# Editing a nanobody against ribosomal protein eL30

The target is the eukaryotic large ribosomal subunit protein eL30: MAKKSKKNAGDNINAKLQLVMKSGKYQFGRKSCLKALRTGKGKLVVVSSNCPPIQRSVIEYYAMLSKCGVHDYHGDNNDLGTACGKLFRISCLIITDVGDSDIIKTNE

The starting nanobody, numbered sequentially rather than by an antibody scheme, is: EVQLLESGGGEVQPGGSLRLSCAASGFSLSYYSMSWYRQAPGKQREWVSTILTAGLTFYAESVKGRFTISRDNAKNTLYLQMSSLRAEDTAVYYCAKLDIVFPGRLPRADDGGYWGQGTLVTVKP

The two are predicted to dock like this:
């Protein structure tokens, strides 16, 4: 039974992010994201719905040039911060090691 | 409710041209990266092209110079202009709004988002 994922991906993402926070490696913020992208260490960038458009465009561009995925988070920077278990807003974050999480399935 | 509907497929001779359309409803496609994928009979689905939110475009090596991805925000429609078509381009073409985009990699169910139902392009041998 082939099924294309819809809104349910948003429901799964928060749990997967929490597992990355517990067992993986990551950096928050535009400067850290761009640095990791330029050095080829990024596996997945997660961008909030209200990330400034110019910042988002630069992040998307560098992610596409490297082997890094881009995830459009269905929530604003408050929602993304809360999903990561943080007391601050997060407009973008980059995952460099997923740890035990299956947030990235780039092979099969 | 999000829907993507591809059209414009058909039969064409080698060297011919087709323009595929993907009508989007339930969201503004200008706020998301949009992609085309294709699946030839007996083969894995492959990435064809992506247009980023800022309008930058990327193409698989096999179609570069022959295909052009574009969009019309007023019509909320994504396009793939195909020219110099070859027998190897025969496939079902899919328009996609994925939550997770990896250029040049196979799409997965866990990437989330939405797919169209596809439109068949047949290039005669």

All structures and outcomes here are computed predictions, untested by experiment.

Candidate 1. Introducing Y31H and Y32F in CDR1, with T53A and A54S in CDR2, is predicted to raise binding. F32 lies against target D72, Y73 and H74, where tyrosine only grazed D72. A53 settles against target R56, and S54, with its added hydroxyl, touches target S57 and hydrogen-bonds to E60. As the pose shifts, binder S33 gains hydrogen bonds to target D72, while binder L56 and F58 leave target Y61. The loops seem to fit more closely, though no single edit can take credit. This becomes the working design.

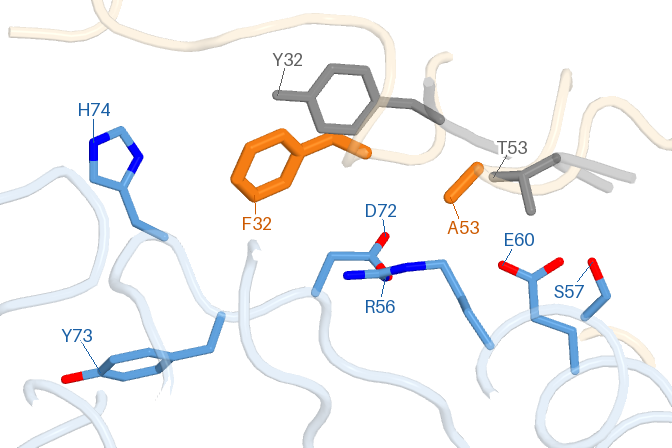
T53A and Y32F near target R56, S57, E60 and D72 to H74, with old side chains gray, new ones orange and target residues blue. These views use one predicted model apiece and draw its polar contacts as dashes; the text goes by what most predictions agree on, which may be fewer bonds.

Candidate 2. Probably, F102Y with D110N in CDR3 leaves the modelled nanobody binding more tightly. Either ring at 102 rests against target C68 and G69, and neither residue at 110 holds a lasting contact. The pose moves, bringing binder R105 to the backbone of target M64 and alongside target K67, despite their shared positive charge. The edited residues' own contacts do not explain the gain. Both edits are carried forward.

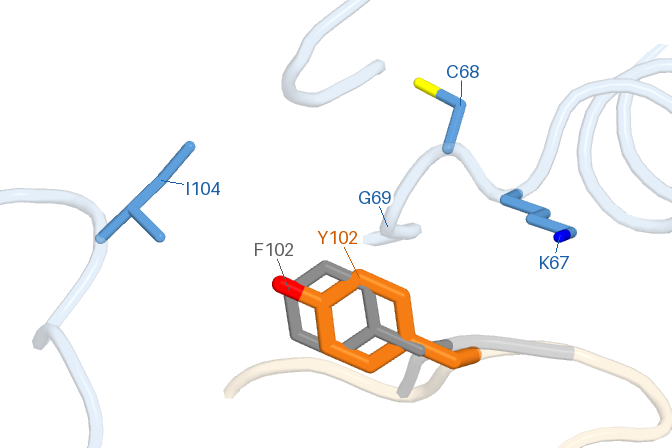
F102Y beside target K67, C68, G69 and I104.

Candidate 3. Honestly, the P103M mutant looks like a wash in the prediction. This CDR3 proline touches target M64 and V70, whereas methionine keeps only M64. In the shifted pose, binder L56 regains target Y61 and the backbone of binder S54 bonds to target E60, but binder R105 loses its new contacts. The gains and losses may cancel. The working design keeps proline.

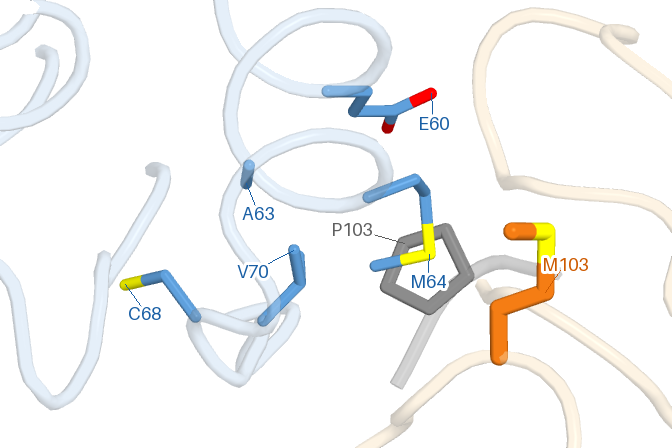
P103M among target E60, A63, M64, C68 and V70.

Candidate 4. In the presence of F32K, Y102K, N110D and Y114E, predicted binding appears greatly diminished. K32 only brushes target D72 and loses H74, while K102 leaves target C68 and G69 for K67 and the E108 backbone. E114 gives up a light touch on the target's N-terminal loop. Losing three aromatic rings plausibly costs more than is repaid by a new salt bridge from D110 to target K105. None of the edits is kept.

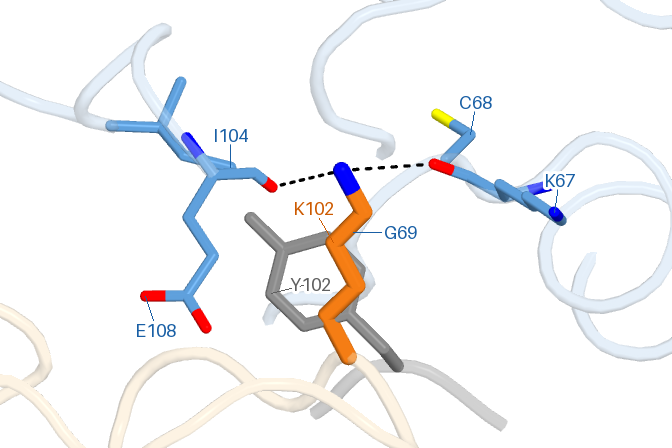
Y102K with target K67, C68, G69, I104 and E108.

Candidate 5. Introducing S54N in CDR2 is expected to lower binding sharply. Serine sits against R56 and S57 on the target helix and hydrogen-bonds to its E60. With asparagine, the complex has no reliable pose, so there are no new contacts to read. The amide can also form hydrogen bonds, but may be too bulky this close to the helix. Serine stays.

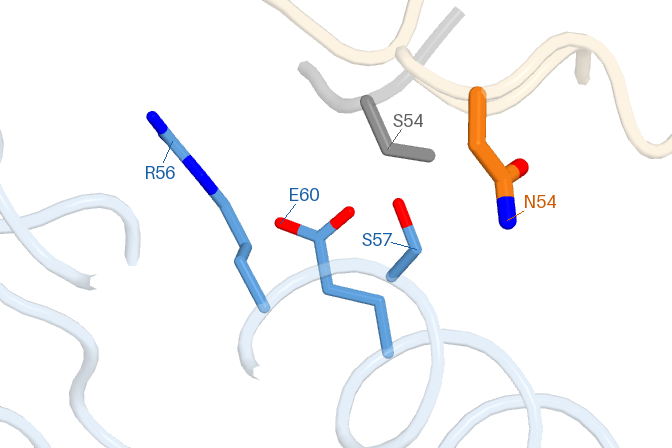
S54N beside target R56, S57 and E60.

Candidate 6. Probably, H31S with A109V leaves the nanobody binding about as tightly in the model. Serine at 31 skims target S49, R56 and D72, just as histidine does. V109 in CDR3 lacks the backbone hydrogen bond that alanine made to target N107, and binder S54 slips off target R56. These contacts seem to matter little, and the working design is unchanged.

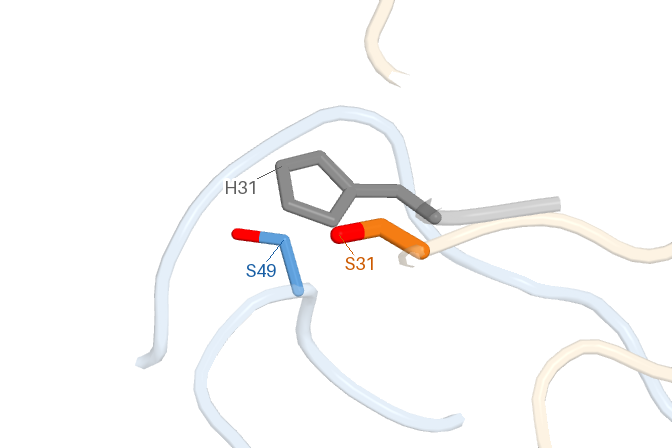
H31S next to target S49.

Candidate 7. Honestly, the G112V mutant looks like a predicted improvement. Neither residue at this CDR3 position holds a steady contact with the target. The pose nevertheless shifts: binder F32, V101 and P103 gain contact with target Y73, V70 and A63, respectively, while binder S54 leaves target R56. Valine restricts the backbone more than glycine does, so it may help by shaping the loop. G112V joins the working design.

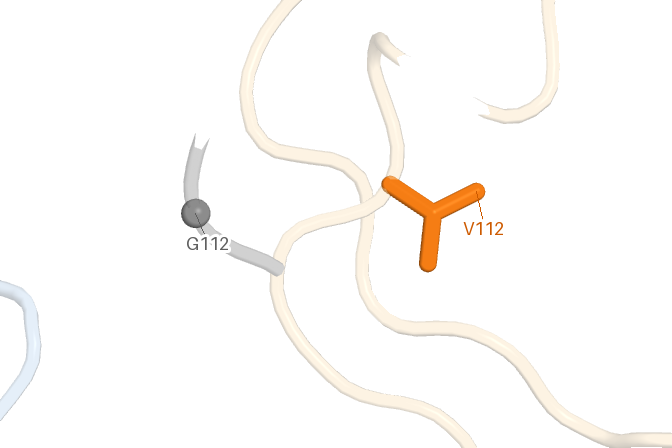
G112V, with the old binder laid onto the new pose and no target residue near enough to draw.

Candidate 8. With F58T and N110S present, computed binding appears diminished. The F58 ring in CDR2 leans on target M64, a natural nonpolar partner that the shorter threonine does not engage. S110 trades a hydrogen bond to the target T106 backbone for a glancing touch on target K105. Binder R105 and R108 also lose contacts. Either edit could be responsible, and both are dropped.

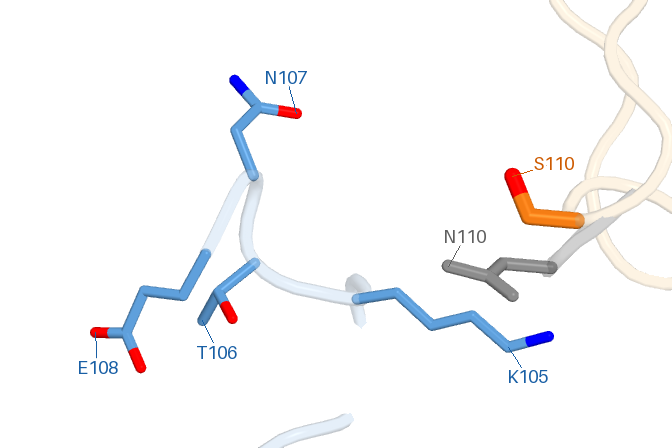
N110S near target K105, T106, N107 and E108.

Candidate 9. Introducing A53F in CDR2 is predicted to lower binding severely. Alanine tucks against target R56, whereas the phenylalanine variant cannot be placed on the target with confidence. The likely reason is that a space suited to a methyl group has no room for a ring. The working design retains alanine.

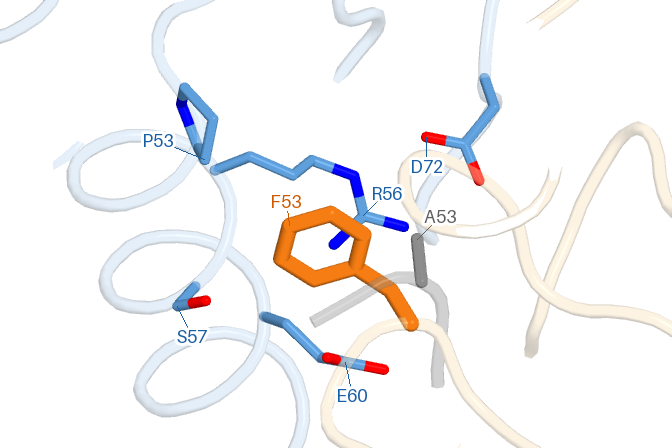
A53F among target P53, R56, S57, E60 and D72.

Candidate 10. Probably, R108Q in CDR3 leaves the modelled nanobody binding less tightly. Arginine hydrogen-bonds to the backbone of target K105 and to target N107, which it also lies against. Glutamine merely grazes target N107 and E108, and binder R105 comes away from target K67. Arginine's reach and hydrogen-bond donors seem to suit the target's C-terminal tail, and it stays.

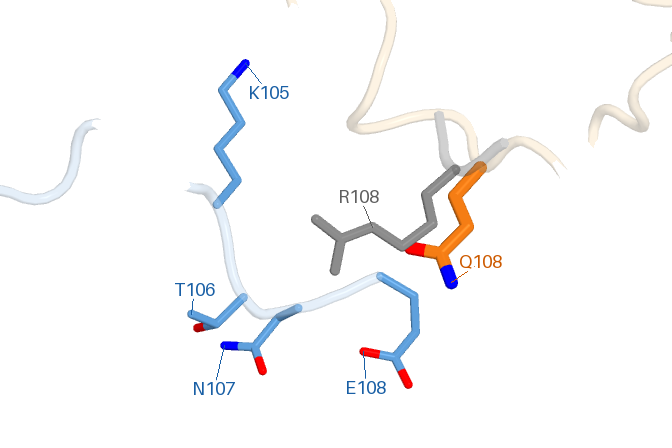
R108Q beside target K105, T106, N107 and E108.

Candidate 11. Honestly, the mutant carrying F32S, P103L, G104Y and Y114T looks like a long step backward in the prediction. S32 hydrogen-bonds to target H74 but lacks the ring's broad contact. L103 exchanges target A63 and V70 for E60, Y104 reaches target K67, and T114 loses target A9. The pose shifts, and binder S33, L52 and A53 all lose contacts, suggesting a disturbance that spreads across the loops. All four edits are discarded.

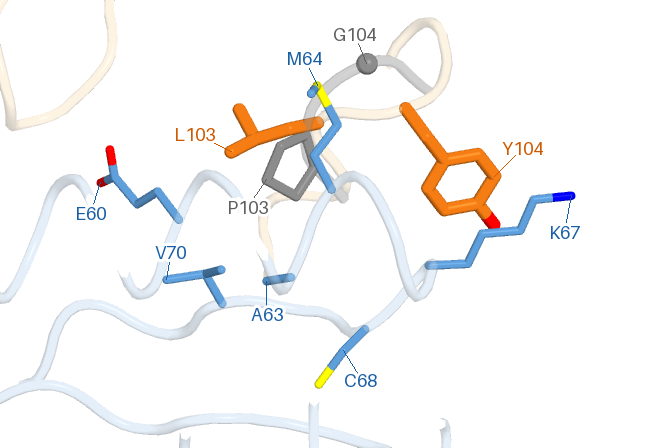
P103L and G104Y with target E60, A63, M64, K67, C68 and V70.

Candidate 12. In the presence of L106P, predicted binding appears enhanced. Neither leucine nor proline at this CDR3 position keeps contact with the target, and nothing is gained or lost elsewhere, so the contacts offer no explanation. Proline's constrained backbone might favor the loop's bound shape. L106P enters the working design.

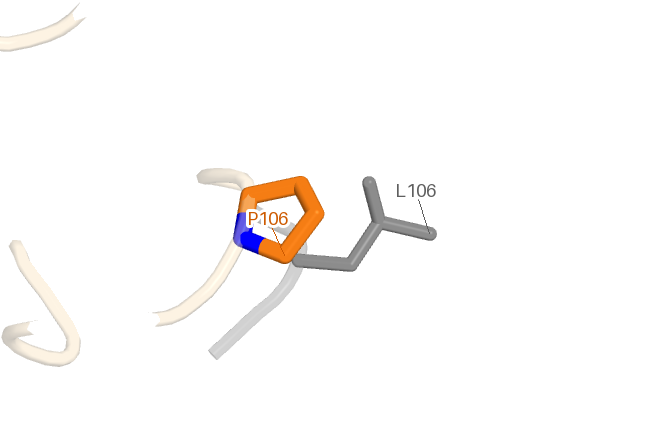
L106P, with no target residue close enough to show.

Candidate 13. Introducing F32L, L52R, R105N and N110Y is expected to lower binding greatly. L32 keeps target D72 but loses Y73 and H74. R52 gives up leucine's contact with target E60 and forms no salt bridge, despite the opposite charges. N105 leaves target K67, Y110 finds no stable partner, and binder S54 and V101 lose some of their hold. With losses so widespread, no one edit can be blamed, and none is kept.

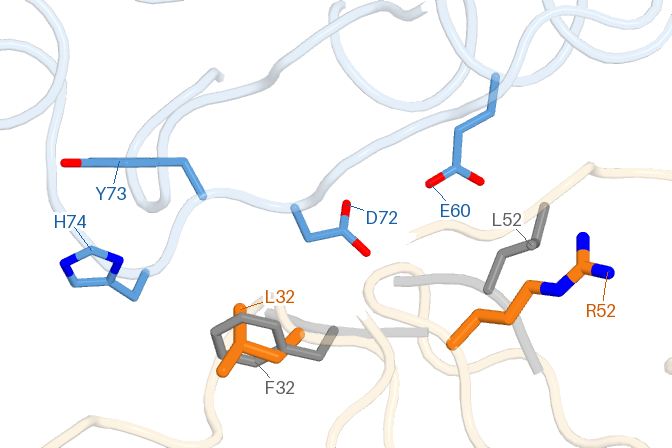
F32L and L52R near target E60, D72, Y73 and H74.

Candidate 14. Probably, S54R with P103L leaves the nanobody binding far less tightly in the model. R54 forms a salt bridge with target E60 and a hydrogen bond with S57, but also approaches the target's positive R56. L103 again swaps target A63 and V70 for E60. Binder S33, L52 and A53 lose the same contacts as in candidate 11, which shares P103L, so the leucine may be involved as well as arginine's bulk and charge. Neither edit is adopted.

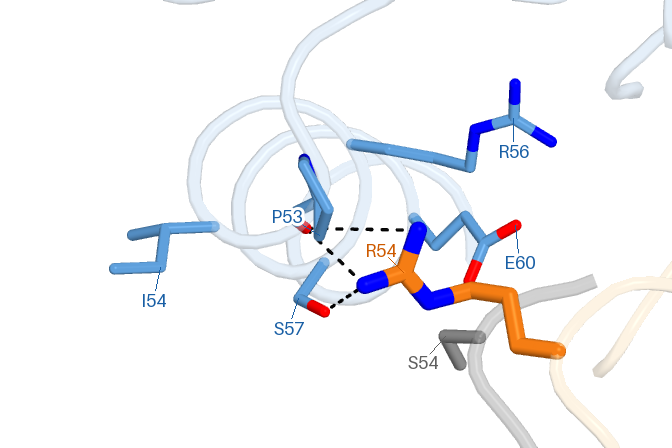
S54R among target P53, I54, R56, S57 and E60.

Candidate 15. Honestly, the G104R mutant looks like a major predicted setback. Arginine at this CDR3 position lies against target M64, which glycine hardly reached, and binder Y114 gains a hydrogen bond to the target A9 backbone. However, binder F58 loses target M64 and binder P103 loses target V70. A large side chain may displace its neighbors, or the loop may need glycine's flexibility. Glycine remains.

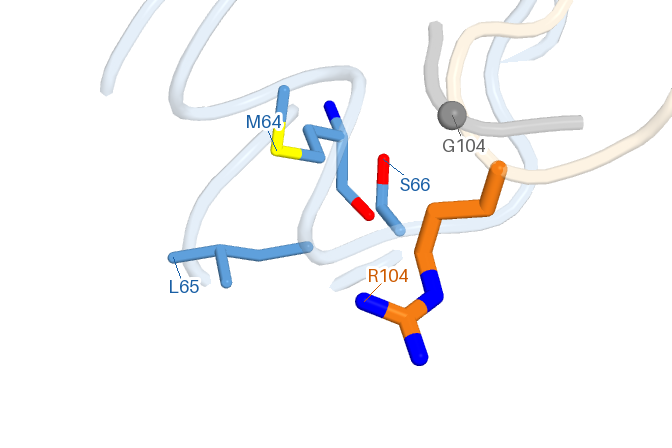
G104R beside target M64, L65 and S66.

Candidate 16. With L52D present in CDR2, computed binding appears drastically diminished. Leucine rests against target E60, while aspartate yields no trustworthy pose. Placing one carboxylate beside another is plausibly unfavorable. Since arginine also failed to engage that residue in candidate 13, leucine's nonpolar shape may matter as much as charge. Leucine stays.

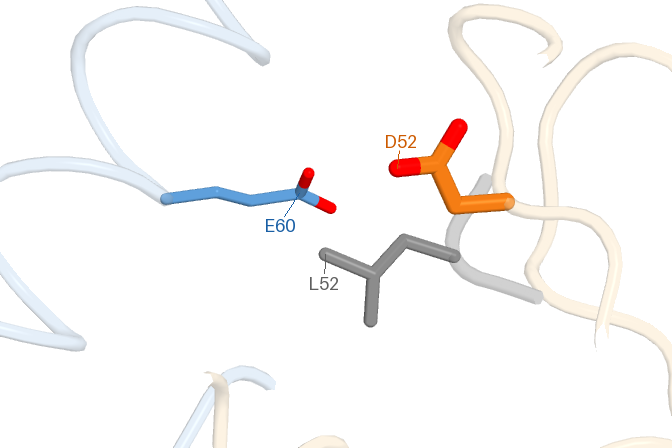
L52D next to target E60.

Candidate 17. Introducing H31S, L56F, A109V and N110D is predicted to lower binding steeply. S31 adds a hydrogen bond to the target S49 backbone, F56 brushes target S57 and E60, and the D110 backbone bonds to target K105. Position 109 stays out of contact, and binder R105 leaves target K67. These changes hardly explain so large a drop. H31S and A109V were neutral together in candidate 6, which casts suspicion on L56F or N110D. The working design is unchanged.

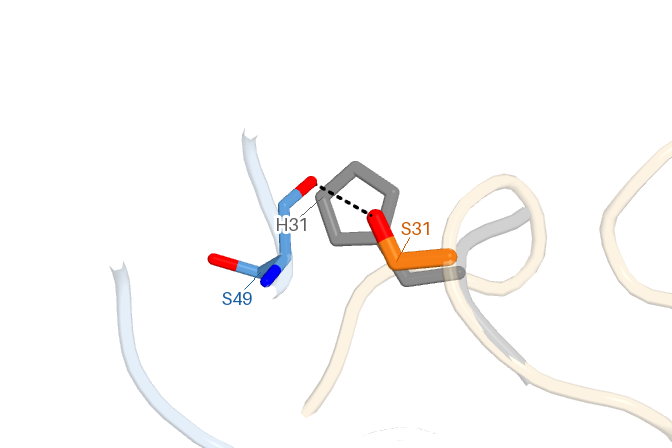
H31S beside target S49.

Candidate 18. Probably, combining S28T, Y102F, N110E and V112A leaves the modelled nanobody binding much less tightly. Positions 28 and 112 have no steady contacts before or after, and F102 still covers target C68 and G69. The E110 backbone bonds to target K105, while binder R105 again leaves target K67. The contacts explain little, although three of these edits alter positions changed in earlier gains. None is carried forward.

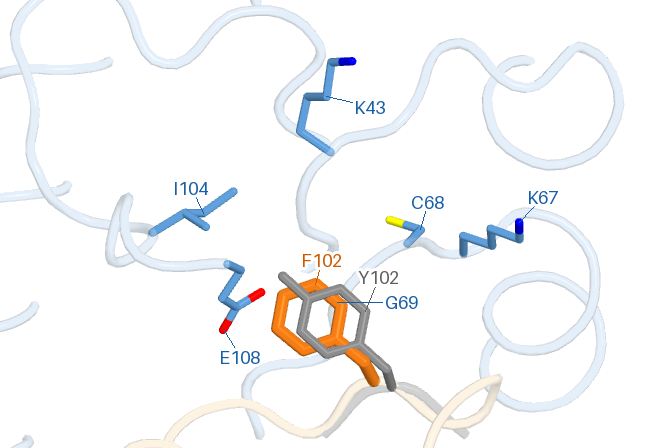
Y102F among target K43, K67, C68, G69, I104 and E108.

The best design overall is candidate 12, which carries Y31H, Y32F, T53A, A54S, F102Y, L106P, D110N and G112V. It is predicted to bind far better than the starting nanobody, and its interface is modelled with confidence.

Its sequence is: EVQLLESGGGEVQPGGSLRLSCAASGFSLSHFSMSWYRQAPGKQREWVSTILASGLTFYAESVKGRFTISRDNAKNTLYLQMSSLRAEDTAVYYCAKLDIVYPGRPPRANDVGYWGQGTLVTVKP

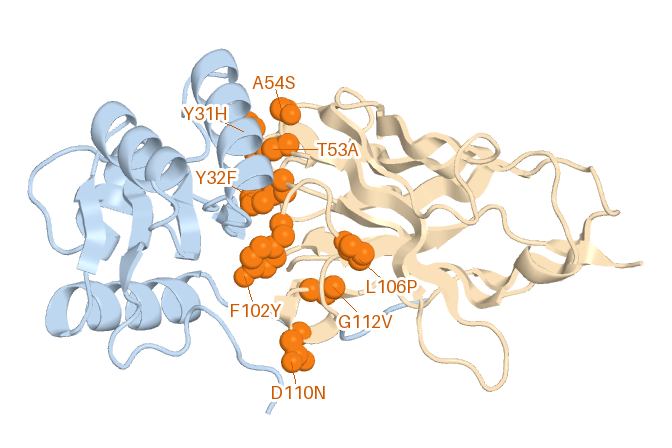
The whole final complex, with the target pale blue, the binder pale orange and side chains that differ from the start as orange spheres.

Along the target strand from G69 to D72 and its flanking residues, the predictions favor backbone hydrogen bonds surrounded by nonpolar contact. Binder V101, D99 and S33 bond to target V70, H71 and D72, respectively, while binder I100 nestles against target L44, G69 and I104. Aromatic rings are preferred at both ends, with binder F32 over target D72 to H74 and binder Y102 over target C68 and G69, although neither position was edited alone.

Against the target helix, the predictions favor a binder with nonpolar leucine at 52, small alanine at 53 and a compact hydrogen-bonding serine at 54. Binder F58 and P103 meet target M64, with methionine tolerated at 103 and glycine preferred at 104. Binder R108 supplies a long hydrogen-bond donor for the target's C-terminal tail, and binder Y114 rests on target K6 and K7. Proline at binder position 106 and valine at 112 each help without steady contact, perhaps by shaping CDR3.

The predictions argue against larger side chains at binder positions 53, 54 and 104, charge at 52, and shortening R108 to glutamine. Less certainly, because the edits came in groups, they disfavor an acidic residue at 110 and the loss of the interface's aromatic rings. Both candidates that added a salt bridge fared far worse, so the predictions favor preserving the fit of the loops over adding a charge pair at its expense.